The binder covers a surface of strands, loops and a short stretch of helix on a retroviral aspartyl protease from Chloroflexota, shown here as what may be a single domain.

Target: MGSFSTTVRVGNPAGGDTFEVEALVDTGASHSMFPTSLLDALHIARRSQFDGTLADGSEVSYWSGWALIGIDGEEATCRVIFGPEGDDSSVVGSTTLQMLMFKVDPVREVLEPTTRIRL

Starting minibinder, 72 residues: QEERERAERRLRLAEMLEDVVEQIKDLYEYAKEILERIEDEESRKEYFRFFYRELKKTYRFYMRIYEAFINQ

The two are predicted to dock like this:
Amino acid sequence: MGSFSTTVRVGNPAGGDTFEVEALVDTGASHSMFPTSLLDALHIARRSQFDGTLADGSEVSYWSGWALIGIDGEEATCRVIFGPEGDDSSVVGSTTLQMLMFKVDPVREVLEPTTRIRL
Amino acid sequence: QEERERAERRLRLAEMLEDVVEQIKDLYEYAKEILERIEDEESRKEYFRFFYRELKKTYRFYMRIYEAFINQ
Repeated sequence: MGSFSTTVRVGNPAGGDTFEVEALVDTGASHSMFPTSLLDALHIARRSQFDGTLADGSEVSYWSGWALIGIDGEEATCRVIFGPEGDDSSVVGSTTLQMLMFKVDPVREVLEPTTRIRL
Repeated sequence: QEERERAERRLRLAEMLEDVVEQIKDLYEYAKEILERIEDEESRKEYFRFFYRELKKTYRFYMRIYEAFINQ
């Protein structure tokens, strides 16, 4: 699996300003994840939790919510995870890419639009 | 071997369909919560139209997965 970064616009579906961040494209991740401080600054509402266990056996809970995600000329309201802080902590997962109708070109390591087939 | 791989793809697609159904349900409830908090009628109408379009995008995603599922 190759990885690369892309510019992502993140906003609140309820309105307001947006931020642009560089996020790692990681199709091994189901959902996108952004720093908690970023999502809080956007006033993203916490909707549901999931629990996890860290390597040292301690338990941790992560919140998820709805964010407006944009890449290039595409945008959609997607589930995002309130994640850790750090320069390389932003991730775009496979569900977000599919919602935005992008595919990964694994050879060139870029995102390519995909044409929707009507029902 | 190919049969096993196809069965695994069908399982993954079925799990994705279940996840998207839950996303649609929660997004619908989220939209209702926001609409209930908006007092200005014109703003409420604009927000309703916005979320209606967002739900249609999620439904489109569901249908894309469903088509992949039935073609396995």

The binder's first helix lies over target Arg47 and Trp66. Its second runs from the target's Pro13 loop, past the Thr77 strand, to Gln98 and Met99. All structures here are modelled, and every verdict on binding is predicted from them, not measured. Each step makes one or two swaps in the parent, the best design so far.

## Step 1

With leucine in place of Met16 and lysine in place of Glu22, predicted affinity is about level. The old residues only graze target Gln98 and Arg79, and the new ones find no steady partner, so little seems to be at stake. Neither swap is kept.

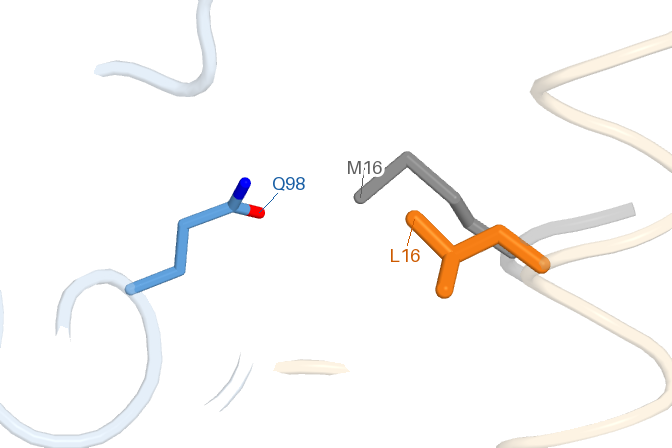
Leucine (orange) in place of Met16 (gray), with target Gln98 (blue). Only one of the repeated predictions is pictured each time, with dashes for its possible hydrogen bonds; the text goes by what most predictions agree on, which may be fewer bonds.

## Step 2

Glutamate in place of Asp26 and glutamine in place of Glu54 decrease predicted affinity sharply. In the parent, Asp26 forms a salt bridge with target Arg47 and hydrogen-bonds to Trp66, while Glu54 hydrogen-bonds to target Thr77. The variant has no reliable placement and is dropped. Lengthening one acid or neutralizing the other could be responsible.

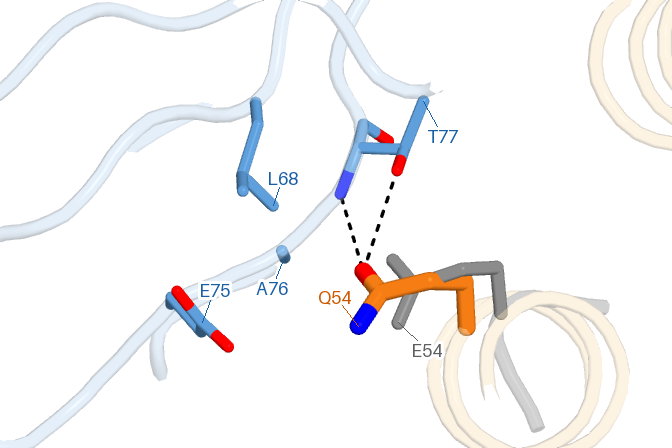
Glutamine in place of Glu54, with target Ala76 and Thr77.

## Step 3

Asparagine in place of Arg64 increases predicted affinity. Arginine's hydrogen bond to the target's Gln98 backbone goes, and asparagine only brushes Met101, Ile117 and Leu119. However, binder Arg60 gains a bond to the target's Met99 backbone, so the shorter side chain may let its neighbours settle. This becomes the parent.

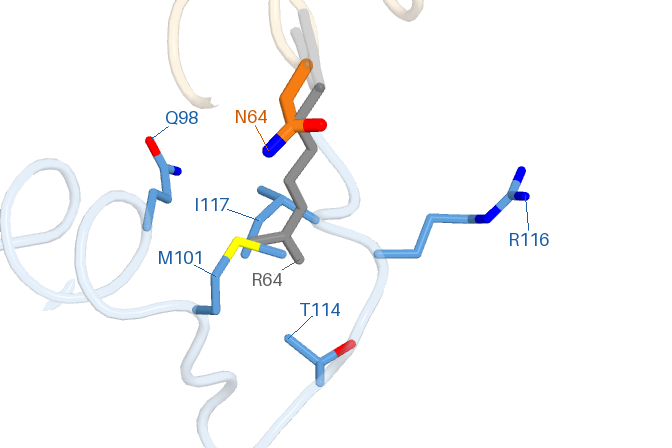
Asparagine in place of Arg64, with target Gln98, Met101 and Ile117.

## Step 4

Leucine in place of Phe50 and glycine in place of Ala68 bring a large decrease in predicted affinity. Phe50 rests against target Pro13 and Leu68, and Ala68 against target Leu119. The variant's position is uncertain. Both swaps remove nonpolar surface, and glycine can also loosen a helix. The parent stays.

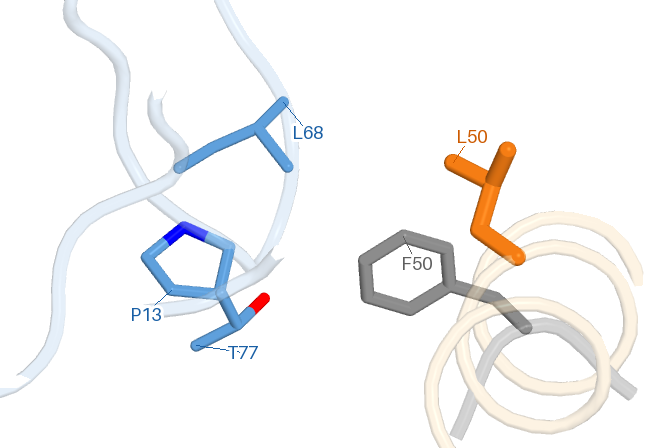
Leucine in place of Phe50, with target Pro13 and Leu68.

## Step 5

With threonine in place of Arg9 and leucine in place of Arg60, predicted affinity decreases steeply. The arginines hydrogen-bond to the target backbone at Leu119 and Met99, respectively. Threonine may be too short for this, and leucine's side chain cannot donate a bond. No convincing complex emerges, and both swaps are discarded.

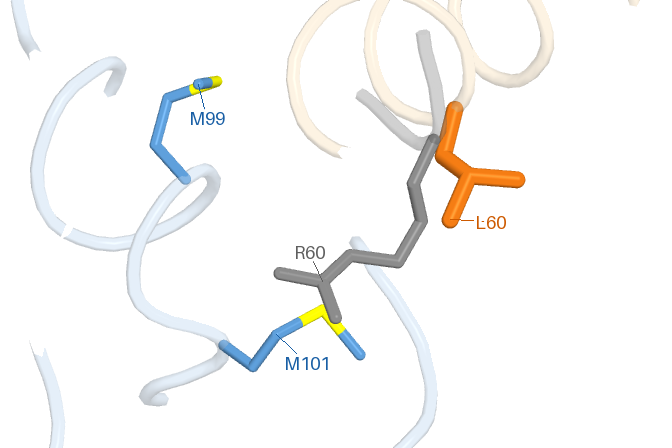
Leucine in place of Arg60, with target Met99 and Met101.

## Step 6

Arginine in place of Glu54 decreases predicted affinity. Glutamate bonds to both backbone and side chain of target Thr77. Arginine instead reaches the target's Pro13 backbone and Leu68, and the binder shifts. A long, positive donor apparently cannot do the job of an acceptor beside this strand, and Glu54 stays.

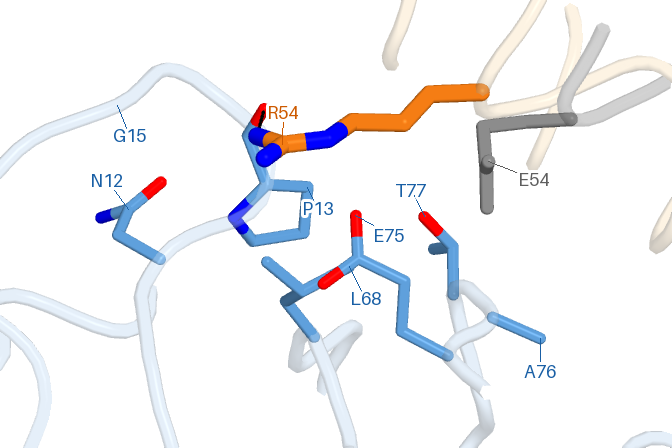
Arginine in place of Glu54, with target Pro13, Leu68 and Thr77.

## Step 7

Tryptophan goes in place of Asp19, and predicted affinity decreases. In this parent, Asp19 makes a salt bridge with target Arg79, whereas the indole finds no lasting contact. The swap seems to surrender a charge pair for unused bulk, and is dropped.

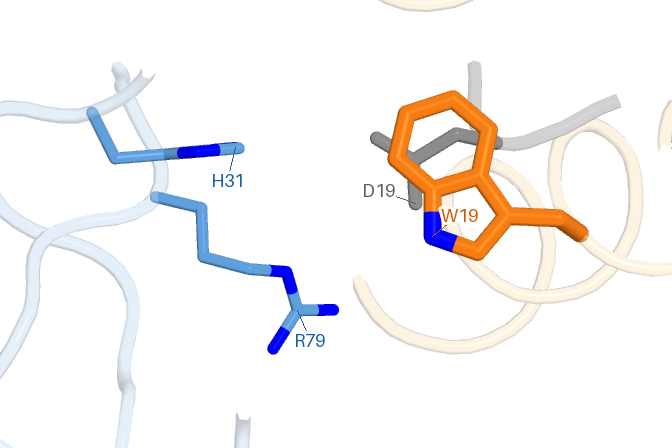
Tryptophan in place of Asp19, with target His31 and Arg79.

## Step 8

Methionine in place of Ile34 and tryptophan in place of Phe50 greatly decrease predicted affinity. The parent's residues meet the target loop at Ala14 and Pro13, respectively. Tryptophan may crowd this spot, but the variant cannot be placed reliably and neither swap is tested alone. The parent stands.

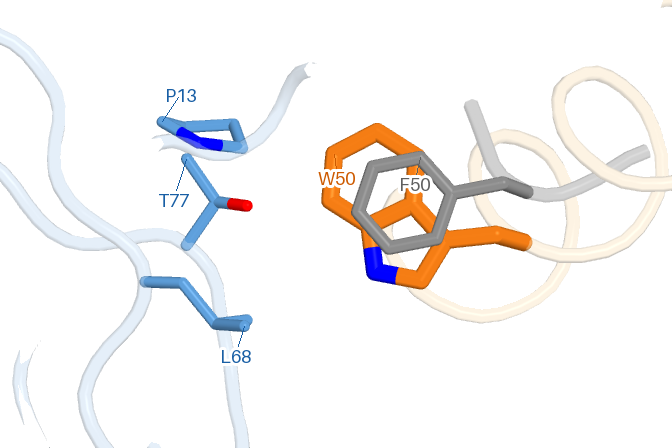
Tryptophan in place of Phe50, with target Pro13, Leu68 and Thr77.

## Step 9

With methionine in place of Leu27 and alanine in place of Ile65, the decrease in predicted affinity is large. Leu27 lies against target Trp66, and Ile65 against target Leu119. A more flexible chain and a smaller one may fit these patches poorly, though no dependable model shows which matters. Neither is retained.

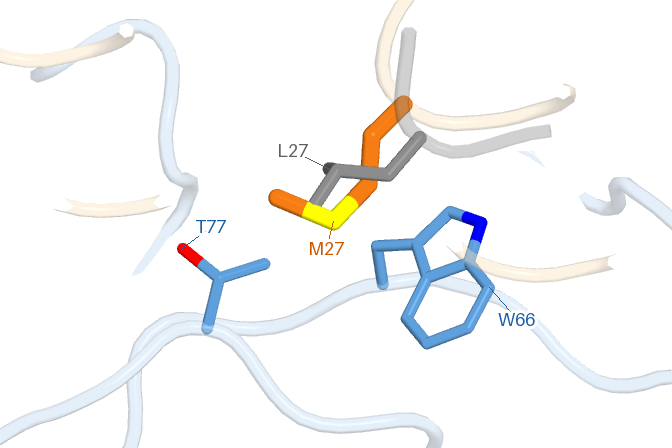
Methionine in place of Leu27, with target Trp66 and Thr77.

## Step 10

Isoleucine in place of Tyr30 decreases predicted affinity sharply. Tyrosine hydrogen-bonds to target Asn12 and nestles among Pro13, Arg47 and Trp66. Isoleucine reaches only Arg47 and Trp66, and binder Asp26 loses its salt bridge to Arg47. The ring and hydroxyl appear to tie the target's loop and strands into one patch, and Tyr30 stays.

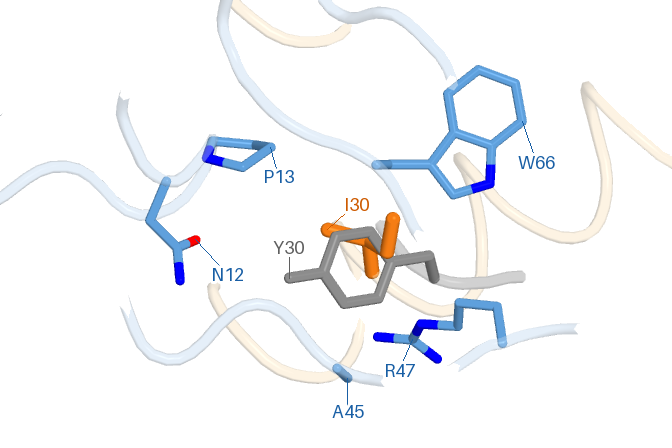
Isoleucine in place of Tyr30, with target Asn12, Pro13, Arg47 and Trp66.

## Step 11

Tryptophan in place of Glu54, together with leucine in place of Ile65, gives a large decrease in predicted affinity. The parent's contacts with target Thr77 and Leu119 give way to an uncertain arrangement. Step 6 makes the loss of glutamate a suspect, but leucine may contribute. Both are dropped.

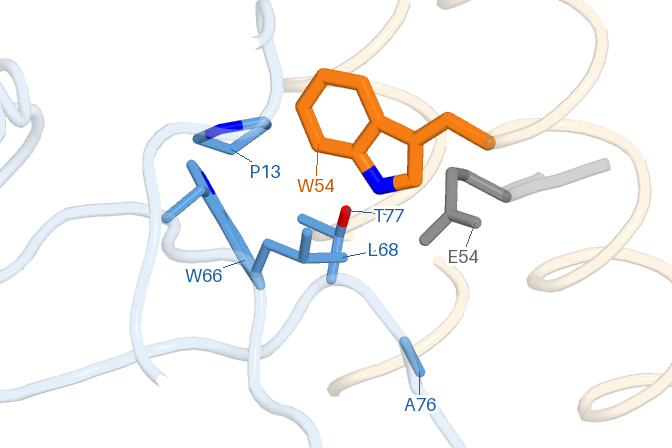
Tryptophan in place of Glu54, with target Trp66, Leu68 and Thr77.

## Step 12

With valine in place of Ile34 and asparagine in place of Thr58, predicted affinity increases. Valine keeps the contact with target Ala14. Where threonine only skims target Met99, asparagine sits against it and hydrogen-bonds to the Thr77 backbone. Binder Asp26 also gains a salt bridge to target Arg79. The amide is a plausible cause, though it is not isolated. Both swaps carry forward.

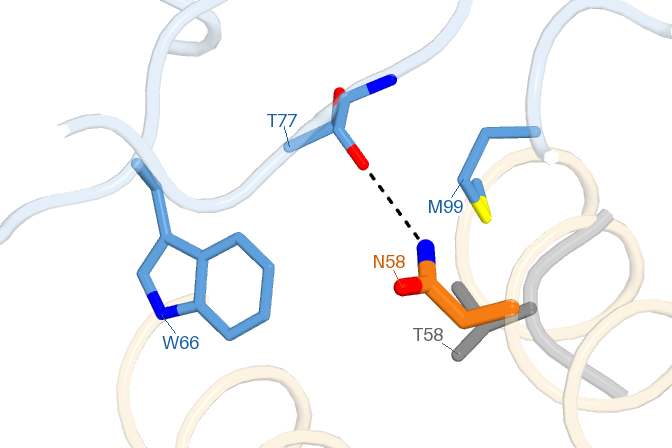
Asparagine in place of Thr58, with target Thr77 and Met99.

## Step 13

Glutamate in place of Asp26 and tyrosine in place of Phe61 decrease predicted affinity. Glutamate keeps the bridge to target Arg79 but loses Arg47 and Trp66, and binder Asn58 loses its backbone bond. Tyrosine preserves the ring's contacts with target Thr95, Gln98 and Met99, adding a hydrogen bond to Gln98. The losses seem to outweigh that gain, and the parent is unchanged.

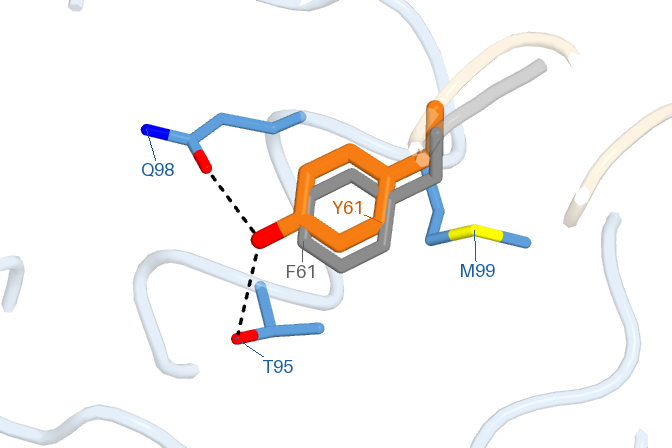
Tyrosine in place of Phe61, with target Thr95, Gln98 and Met99.

## Step 14

Arginine returns in place of Asn64, and predicted affinity decreases. It regains its bond to the target's Gln98 backbone and leans on Met101. Meanwhile, binder Arg60 loses target Met99 and Met101, and binder Ile65 loses target Leu119. As in step 3, the two arginines seem to compete. Asn64 stays.

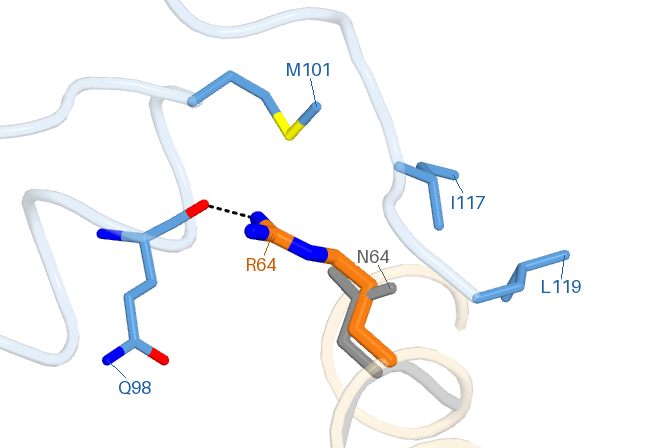
Arginine in place of Asn64, with target Gln98, Met101 and Leu119.

## Step 15

Methionine in place of Asp19 and tyrosine in place of Phe61 increase predicted affinity. Asp19 has no steady partner in this parent, while methionine reaches target His31. Tyrosine again bonds to target Gln98 and now also touches Ile117. Either added contact surface could help, so the credit belongs to the pair, and both join the parent.

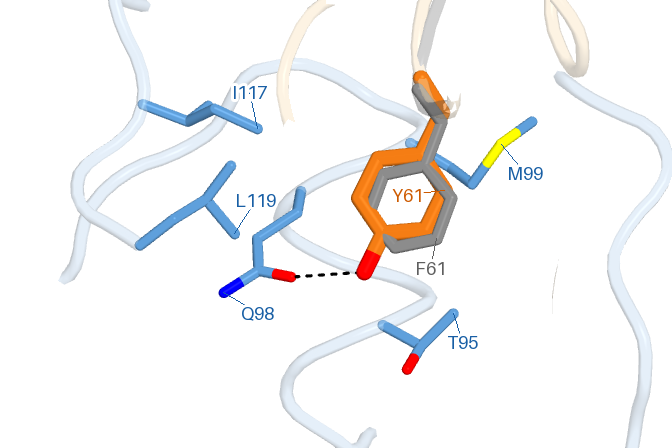
Tyrosine in place of Phe61, with target Gln98, Met99 and Ile117.

## Step 16

With phenylalanine in place of Met16 and glutamate in place of Ala68, predicted affinity decreases greatly. Met16 brushes target Gln98 and Leu119, and Ala68 rests on Leu119, but neither replacement holds a contact. Binder Met19 also loses target His31. A charge beside leucine or a rigid ring may disturb this end of the interface. Neither is kept.

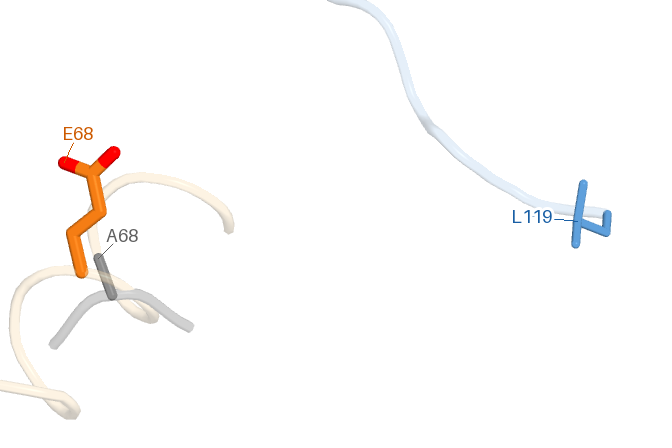
Glutamate in place of Ala68, with target Leu119.

## The resulting design

The best design comes from step 15 and carries Met19, Val34, Asn58, Tyr61 and Asn64. Its modelled interface is confident, and its predicted affinity is far above that of the start.

Final sequence: QEERERAERRLRLAEMLEMVVEQIKDLYEYAKEVLERIEDEESRKEYFRFFYRELKKNYRYYMNIYEAFINQ

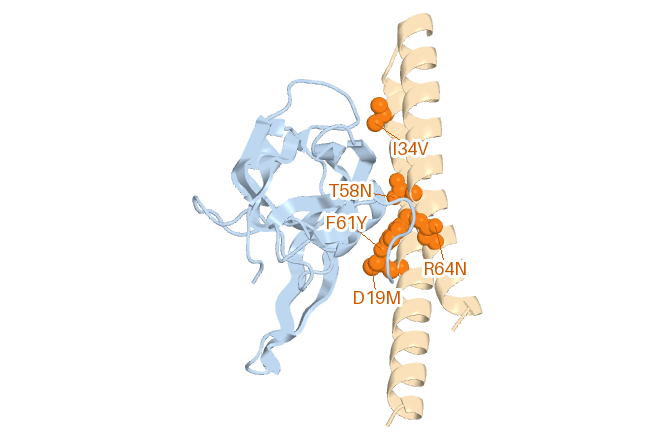
The whole complex, with the target pale blue, the binder pale orange and side chains that differ from the start as orange spheres.

On the binder's first helix, the predictions favor tyrosine at 30, spanning target Asn12, Pro13, Arg47 and Trp66, and a short acid at 26 between the target's arginines. On the second, they favor glutamate at 54 for target Thr77, and asparagine over arginine at 64.

Evidence from paired swaps is less direct. It supports methionine at binder position 19, an amide at 58, arginine at 60 and an aromatic ring at 61. It also supports nonpolar contacts from Leu27 to target Trp66, from Val34 and Phe50 to the target's Pro13 loop, and from Ile65 and Ala68 to target Leu119.

The predictions disfavor losing the ring at 30, reversing the charge at 54, adding bulk that finds no partner, and gaining one hydrogen bond at the expense of a neighbour's contacts.